# Nanobody mutations at the surface of a dihydroneopterin aldolase

The target is dihydroneopterin aldolase from Nitrosomonas.

Target sequence: MDIIFLEAFRIKTLIGIYPWEKKIPQTIELNLEIGLPSKHDYLTDQIEDTLDYAQIVERIRAMLAEQHFSLLETLTENIAQMILTEFQSPWVKVNAAKLDVLDGVRKLGITIERGKRGQPHFS

Starting nanobody (VHH), numbered sequentially along the chain: QVQLQESGGGLVQPGGSLRLSCAASGSTISGNPVGWYRQAPGKQREPVAISPAGGSAVYAEPVKGRFTISRDNAQNKVYLQMNSLKPEDTAVYYCWLLRLRDRRESWGQGTQVTVSS

Structure prediction before any mutation:
């Protein structure tokens, strides 16, 4: 399975369970691995023959601007399901982290993996 | 029992500066989020500046670039430097501590800041 990846994607969003976290945006860092369907003709050099990662980035920005989550688990689940269903990806791995929120801990986050390699995801 | 005591409030002209201080006892601030909230008359208490346990401070949009939170873990104190003060900054300012071990919030009694000609 071919994988498109997005590394160190930083975005500001309201995230967390504490009252201040519902009012003041925090920067999170996303790392995504996104499966492509098993057969592609990259030699055509056509955007229609691959997954449009720029649209995925913009969709994530829109989601996090419109929806605010308390849990990183919920935030990552929503991103994963959006990619599987709206972009027809068969498999995705999503890592989301808060940066430097605990003393001595550079990143605190979650990694989830959804879908099956080589299996079409129904919409 | 956690106690937070604010000081440094007062009356100041627009464009002026104040430095608020908060002395904590009954819990260390080290390893815990600390911050400042404010409450204007007839309004809800709102966060102004938060110092996370292990990272850079975050600020409410109206105060970005004007206010700076700092902490002194050794003396168990939290500070708020307020520059370029505006009449809309007039409020009671509260020191806040979140003890992560048991998720207990603690509040000071507040200090009045009045920005007026």
């Amino acid at each position: 399975m071919d994988i498109i990846f997005l590394e160190a994607f930083r975005i500001k969003t309201l995230i967390g369970i504490y009252p201040w976290e519902k009012k003041i945006p925090q920067t999170i860092e996303l790392n995504l691995e996104i499966g492509l369907p098993s057969k592609h003709d990259y030699l055509t050099d056509q955007i229609e023959d691959t997954l449009d990662y720029a649209q995925i980035v913009e969709r994530i920005r829109a989601m996090l601007a419109e929806q605010h989550f308390s849990l990183l688990e919920t935030l990552t689940e929503n991103i994963a399901q959006m990619i599987l269903t709206e972009f027809q990806s068969p498999w995705v791995k999503v890592n989301a982290a808060k940066l430097d929120v605990l003393d001595g801990v550079r990143k605190l986050g979650i990694t989830i993996e959804r879908g099956k390699r080589g299996q079409p995801h129904f919409s | 029992q956690v106690q937070l005591q604010e000081s440094g409030g007062g009356l100041v002209q627009p464009g002026g500066s104040l430095r608020l201080s908060c002395a904590a006892s009954g819990s260390t601030i080290s390893g815990n989020p600390v911050g400042w909230y404010r409450q204007a008359p007839g309004k809800q208490r709102e966060p102004v500046a938060i110092s996370p346990a292990g990272g850079s401070a975050v600020y409410a949009e109206p105060v970005k670039g004007r206010f700076t939170i700092s902490r002194d873990n050794a003396q168990n104190k939290v500070y708020l430097q307020m520059n370029s003060l505006k009449p809309e900054d007039t409020a009671v300012y509260y020191c806040w501590l979140l003890r992560l071990r048991d998720r207990r919030e603690s509040w000071g009694q507040g200090t009045q800041v009045t920005v007026s000609s």

All structures and changes in binding described here are computed predictions, and none is a laboratory measurement.

## The CDR loops

The first step combines I29L in the binder's CDR1, A53S in CDR2 and D102E in CDR3. The starting design, which serves as the baseline, cannot be placed reliably on the target, so the original residues have no assignable contacts. The combination is predicted to be deleterious. The variant's placement is also uncertain, and the loss cannot be traced to any one of these fairly conservative mutations, all of which are discarded.

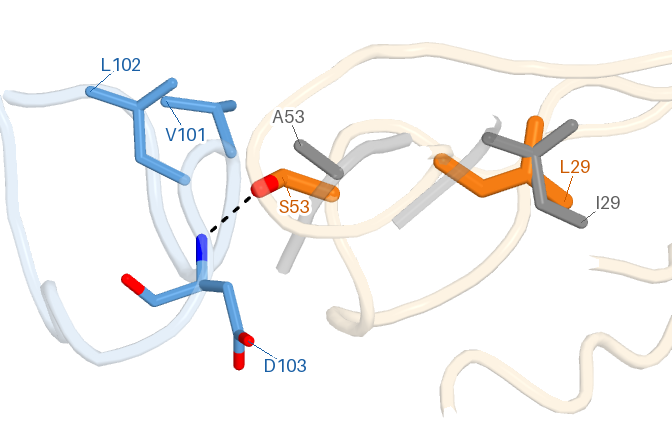
A53S and I29L near target V101, L102 and D103, with old side chains in gray, new ones in orange and target residues in blue. In every panel, a dashed line is a polar contact in that particular model; some don't hold up in repeat predictions, and the text doesn't count them.

G54F puts an aromatic ring on a CDR2 glycine whose partners are likewise unknown. The result is a predicted loss, and the starting design remains the baseline. There is still no dependable model of the complex to explain this, although phenylalanine may restrict a loop that needs the backbone freedom of glycine.

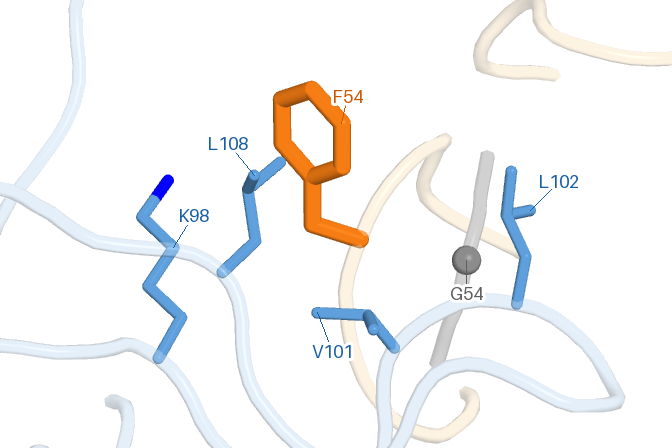
G54F with target K98, V101, L102 and L108, the old binder laid onto the new pose.

Y59G makes the opposite kind of change, removing a CDR2 aromatic side chain that has no established contacts. It is predicted to be beneficial and becomes the baseline. The nanobody now has a definable position, with G59 just grazing target I24. So faint a contact hardly explains the gain; more plausibly, removing the tyrosine lets the neighbouring residues approach the target.

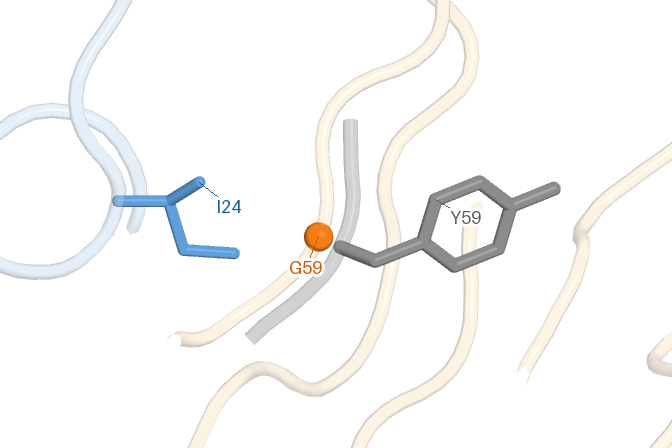
Y59G beside target I24.

## CDR2 and the surface around target W20, I24 and L99

In this baseline, binder S56 lies in marginal contact with target L99 and D100. Replacing it with a long, positively charged side chain, S56K, is predicted to be deleterious. The complex loses its well-defined arrangement, and serine is retained. Although the acidic D100 might seem a natural partner for lysine, the site may have too little room for it.

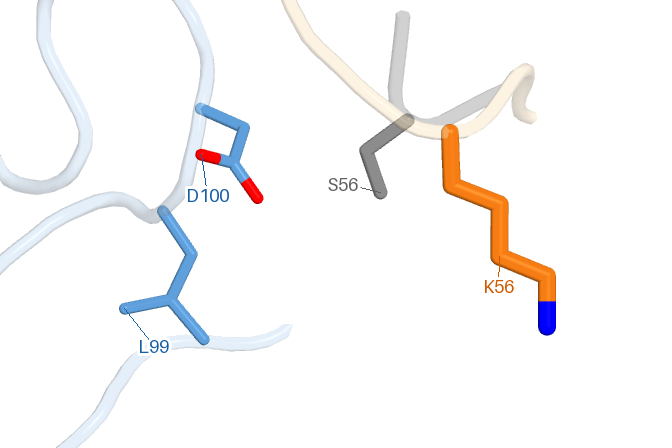
S56K beside target L99 and D100.

The next step, V58F, enlarges a CDR2 valine that rests against target W20 and I24. It gives a predicted gain and is carried forward. F58 keeps the contact with W20 and reaches Q26 and V101 in place of I24. Elsewhere in the loop, binder A53 and G54 form main-chain hydrogen bonds with the backbone of target V101, and S56 bonds to the backbone of L99. The broad ring probably fills the space better than valine, seating CDR2 where it can pair with the target's main chain.

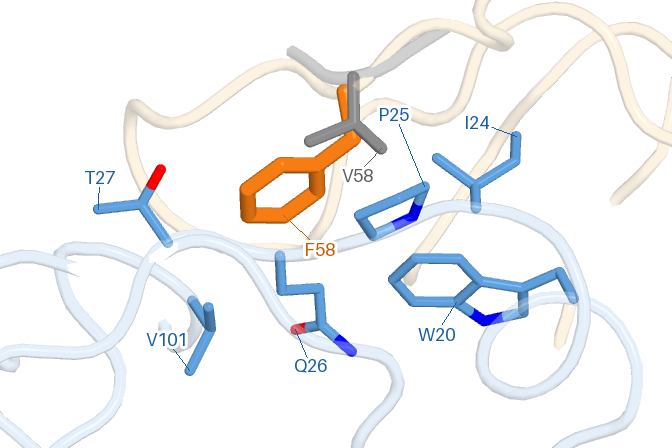
V58F among target W20, I24, P25, Q26, T27 and V101.

G59N gives a small polar side chain to the binder glycine that skims target I24. A predicted loss follows, so glycine stays. N59 touches I24 just as lightly, and the contacts do not account for the difference. Since glycine outperforms both tyrosine and asparagine, this position may benefit from flexibility or simply from having no side chain.

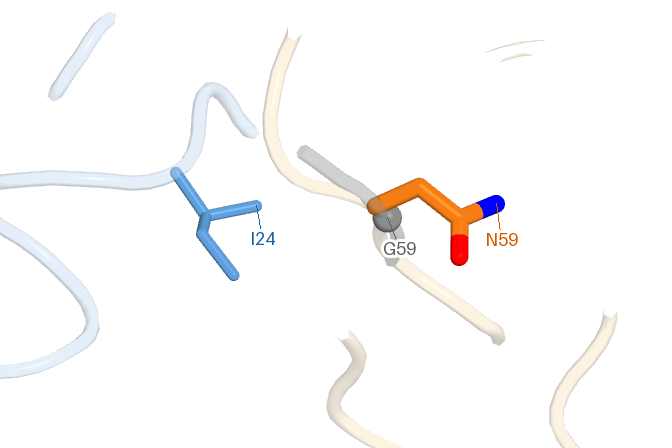
G59N beside target I24.

Binder I50, at the start of CDR2, lies against the indole ring of target W20. The mutation I50W is predicted to be strongly deleterious and is rejected. The nanobody can no longer be positioned with confidence. Isoleucine already supplies a hydrophobic partner for W20, and a rigid double ring probably overfills the space between the proteins.

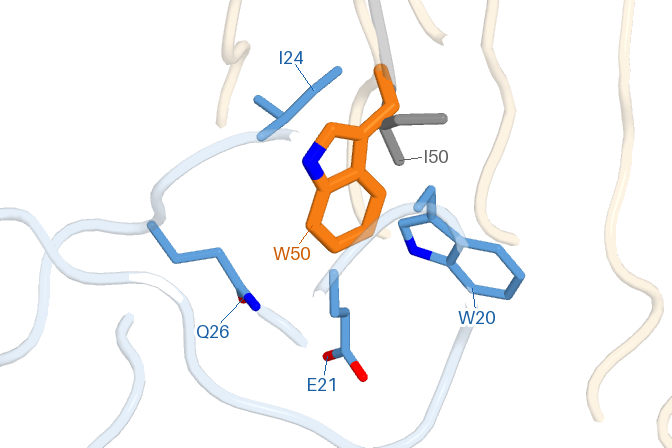
I50W with target W20, E21, I24 and Q26.

## The tip of CDR2 and the target loop from D100 to D103

The following step introduces G54A/S56G/R103L. In the baseline, binder G54 makes a main-chain hydrogen bond with target V101. S56 sits against D100, bonding to the backbones of L99 and D100 through its hydroxyl and to D100 through its own main chain. Binder R103, in CDR3, only brushes target I17 and Y18. Together the mutations produce a large predicted loss, and none is kept. No reliable arrangement survives. Disruption of the CDR2 backbone pairing is a reasonable suspicion, but the three effects cannot be separated.

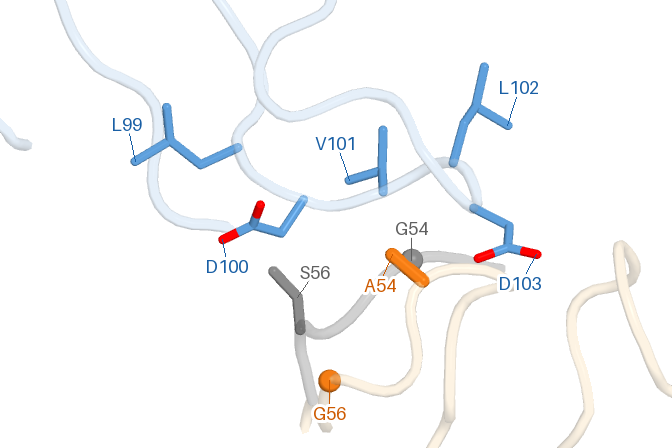
G54A and S56G along target L99, D100, V101, L102 and D103.

G54T changes only the glycine that bonds to target V101, giving it a branched, polar side chain. This is predicted to be strongly deleterious, leaving the baseline as it is. The binding geometry again becomes uncertain. Although the original bond involves only main-chain atoms, threonine may disfavour the loop conformation needed to make it.

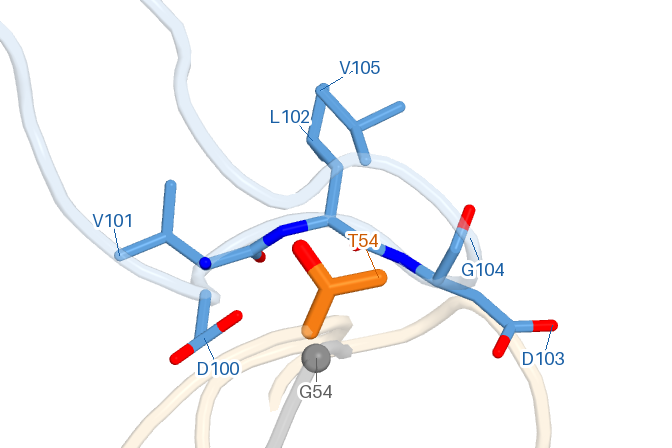
G54T with target D100, V101, L102, D103, G104 and V105, the variant laid onto the earlier design's pose.

G54W places the largest side chain at the same point of backbone contact with target V101. Here too the predicted loss is large, the variant has no trustworthy placement, and glycine is kept. Phenylalanine, threonine and tryptophan have now each fared worse on their own, as has alanine in combination. Their chemistries differ widely, which suggests that any side chain crowds this turn or distorts its backbone.

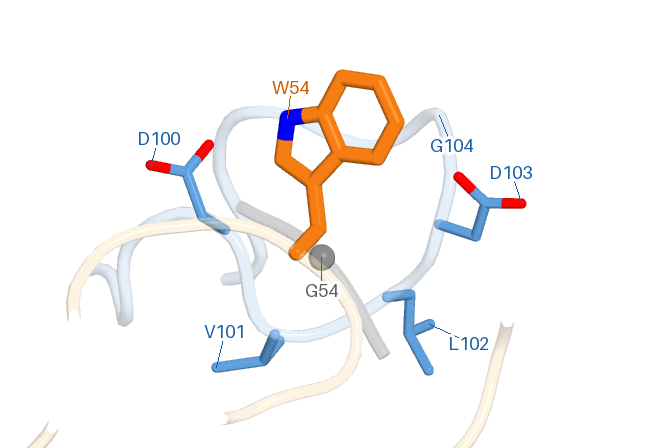
G54W with target D100, V101, L102, D103 and G104.

## Binder residues near target Y18, W20 and V101

P52M exchanges a CDR2 proline, in contact with target V101, for a longer and more flexible hydrophobic residue. The mutation is predicted to be beneficial and joins the baseline. M52 keeps the V101 contact and extends to W20. In this model, binder A53 and G54 lose their backbone hydrogen bonds to V101, and A53 no longer lies against target L102. Bridging two hydrophobic target residues appears to outweigh those costs, though release of the proline's backbone constraint may also contribute.

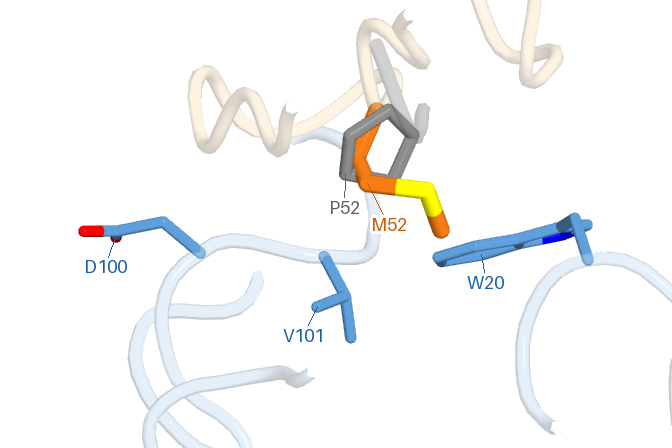
P52M with target W20, D100 and V101.

P33N/L98P/R104E alters the binder's other two loops. P33 in CDR1 and R104 in CDR3 have no persistent partners on the target, whereas L98 in CDR3 leans on target Y18. The step yields a predicted gain, and all three mutations are carried forward. N33 makes only glancing contact with target V101, while P98 and E104 hold no lasting contact. Binder F58 settles against V101 and leaves W20, and binder A60 parts from I24. These shifts do not clearly explain the gain. A change in loop shape or overall charge could be responsible, and no single mutation can be credited.

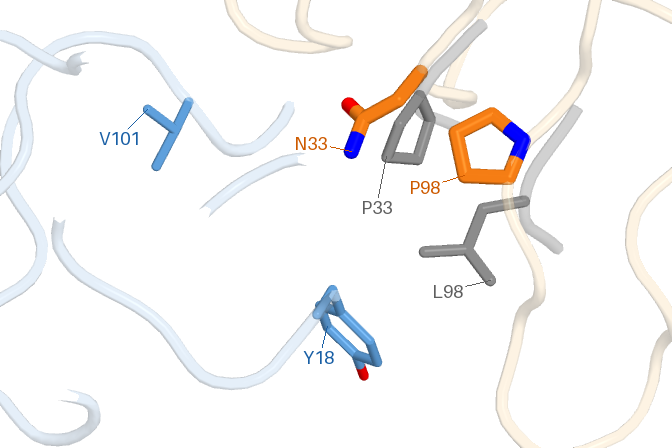
L98P and P33N with target Y18 and V101.

## CDR2 along the target strands

Binder F58 now lies across target Q26, T27 and V101. Substituting a smaller polar residue, F58N, brings a large predicted loss and is not adopted. N58 hydrogen-bonds to target K12 and binder I50 gains a contact with I24, but the packing provided by the ring disappears. So do the main-chain bonds from binder G55 and S56 to target D100 and the bond from S56 to the backbone of L99. The phenylalanine thus seems to hold the adjacent loop in register, a role that a new polar contact does not replace.

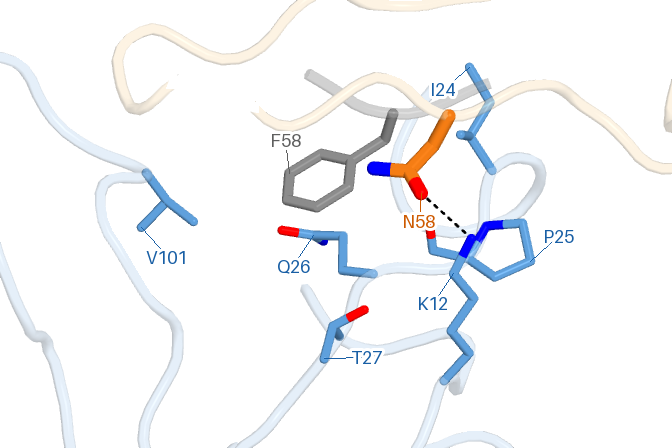
F58N among target K12, I24, P25, Q26, T27 and V101.

S56A removes the binder hydroxyl that bonds to the backbones of target L99 and D100, from a residue that also nestles against D100. The change is predicted to be neutral, so the baseline keeps serine. A56 gives up the side-chain bonds but preserves both the main-chain bond and the packing with D100. Read alongside the earlier loss with lysine, this suggests that small size and backbone placement matter more here than the hydroxyl.

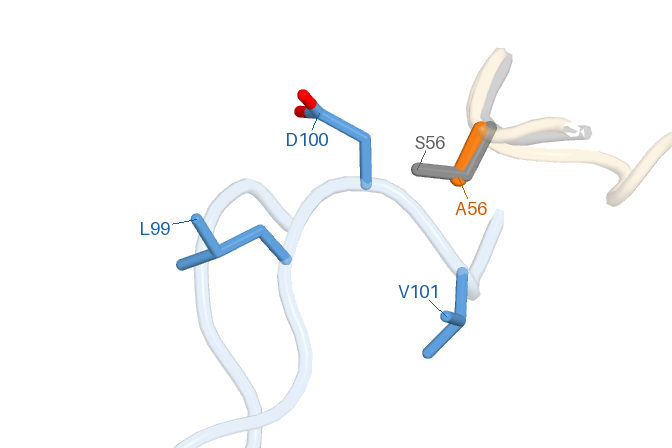
S56A beside target L99, D100 and V101.

F58V restores the original valine in place of the ring that covers target Q26, T27 and V101. In the current baseline this reversion is predicted to be strongly deleterious, and phenylalanine remains. V58 contacts W20, I24 and Q26 but reaches neither T27 nor V101. Hydrophobic character alone therefore seems insufficient: both valine and asparagine probably lack the breadth to span the target's strand and its neighbouring loop.

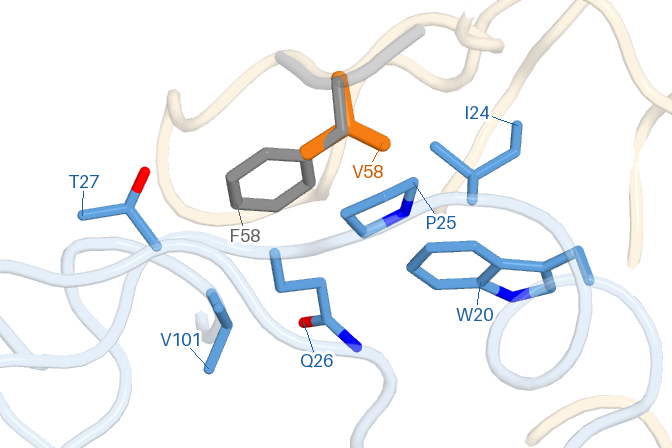
F58V among target W20, I24, P25, Q26, T27 and V101.

In V34A/S56A/E105D, the serine that bonds to target L99 and D100 is changed together with binder V34 in CDR1 and E105 in CDR3, neither of which consistently touches the target. The combination is predicted to be neutral and does not displace the baseline. A56 again retains its main-chain bond and packing with D100, while A34 and D105 find no stable partners. The result agrees with S56A alone and suggests that the two additional mutations are tolerated.

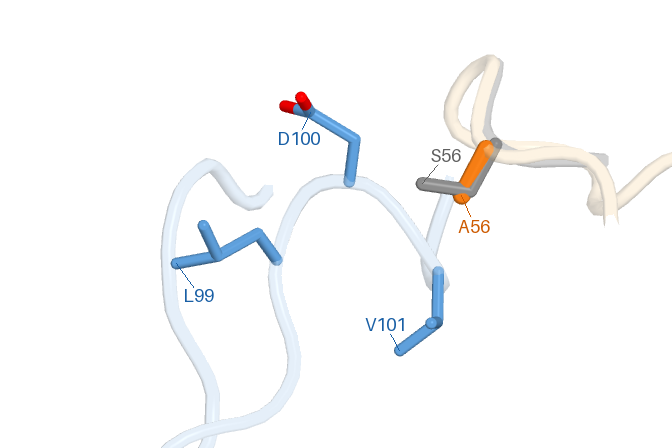
S56A, from the combined variant, beside target L99, D100 and V101.

## The interface as a whole

The best design carries P33N/P52M/V58F/Y59G/L98P/R104E. It represents a large predicted gain over the starting nanobody, and its interface is modelled with confidence.

Final sequence: QVQLQESGGGLVQPGGSLRLSCAASGSTISGNNVGWYRQAPGKQREPVAISMAGGSAFGAEPVKGRFTISRDNAQNKVYLQMNSLKPEDTAVYYCWLPRLRDREESWGQGTQVTVSS

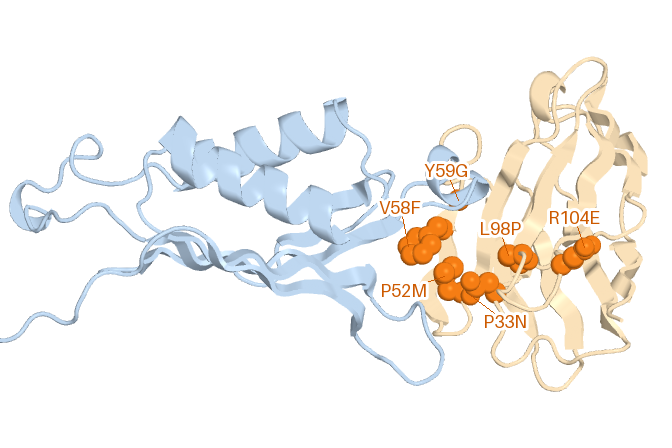
The whole final complex, with the target in pale blue, the binder in pale orange and side chains that differ from the start as orange spheres.

The predictions favor a binder that combines hydrophobic packing with backbone pairing, mainly through CDR2. Target W20, on a helix, is contacted by binder I50, M52, W96 and the framework residue P47, which also meets target K23 and I24. Target V101 is shared by M52 and F58, whose ring extends over Q26 and T27. Along the adjoining target segment, binder G54 pairs with the backbone of V101, a bond present again in the final model. G55 pairs with D100, S56 bonds to L99 and D100, and A53 rests against D103. Binder K64 lies near the like-charged target K12, a possible liability that no step tests.

The side chains favored by the predictions are therefore a broad aromatic at binder position 58, a flexible hydrophobic residue at 52, a moderately sized aliphatic at 50, serine or alanine at 56, and glycine at 54 and 59. The changes to avoid are adding a side chain at 54 or 59, placing tryptophan at 50 or lysine at 56, and shrinking the ring at 58.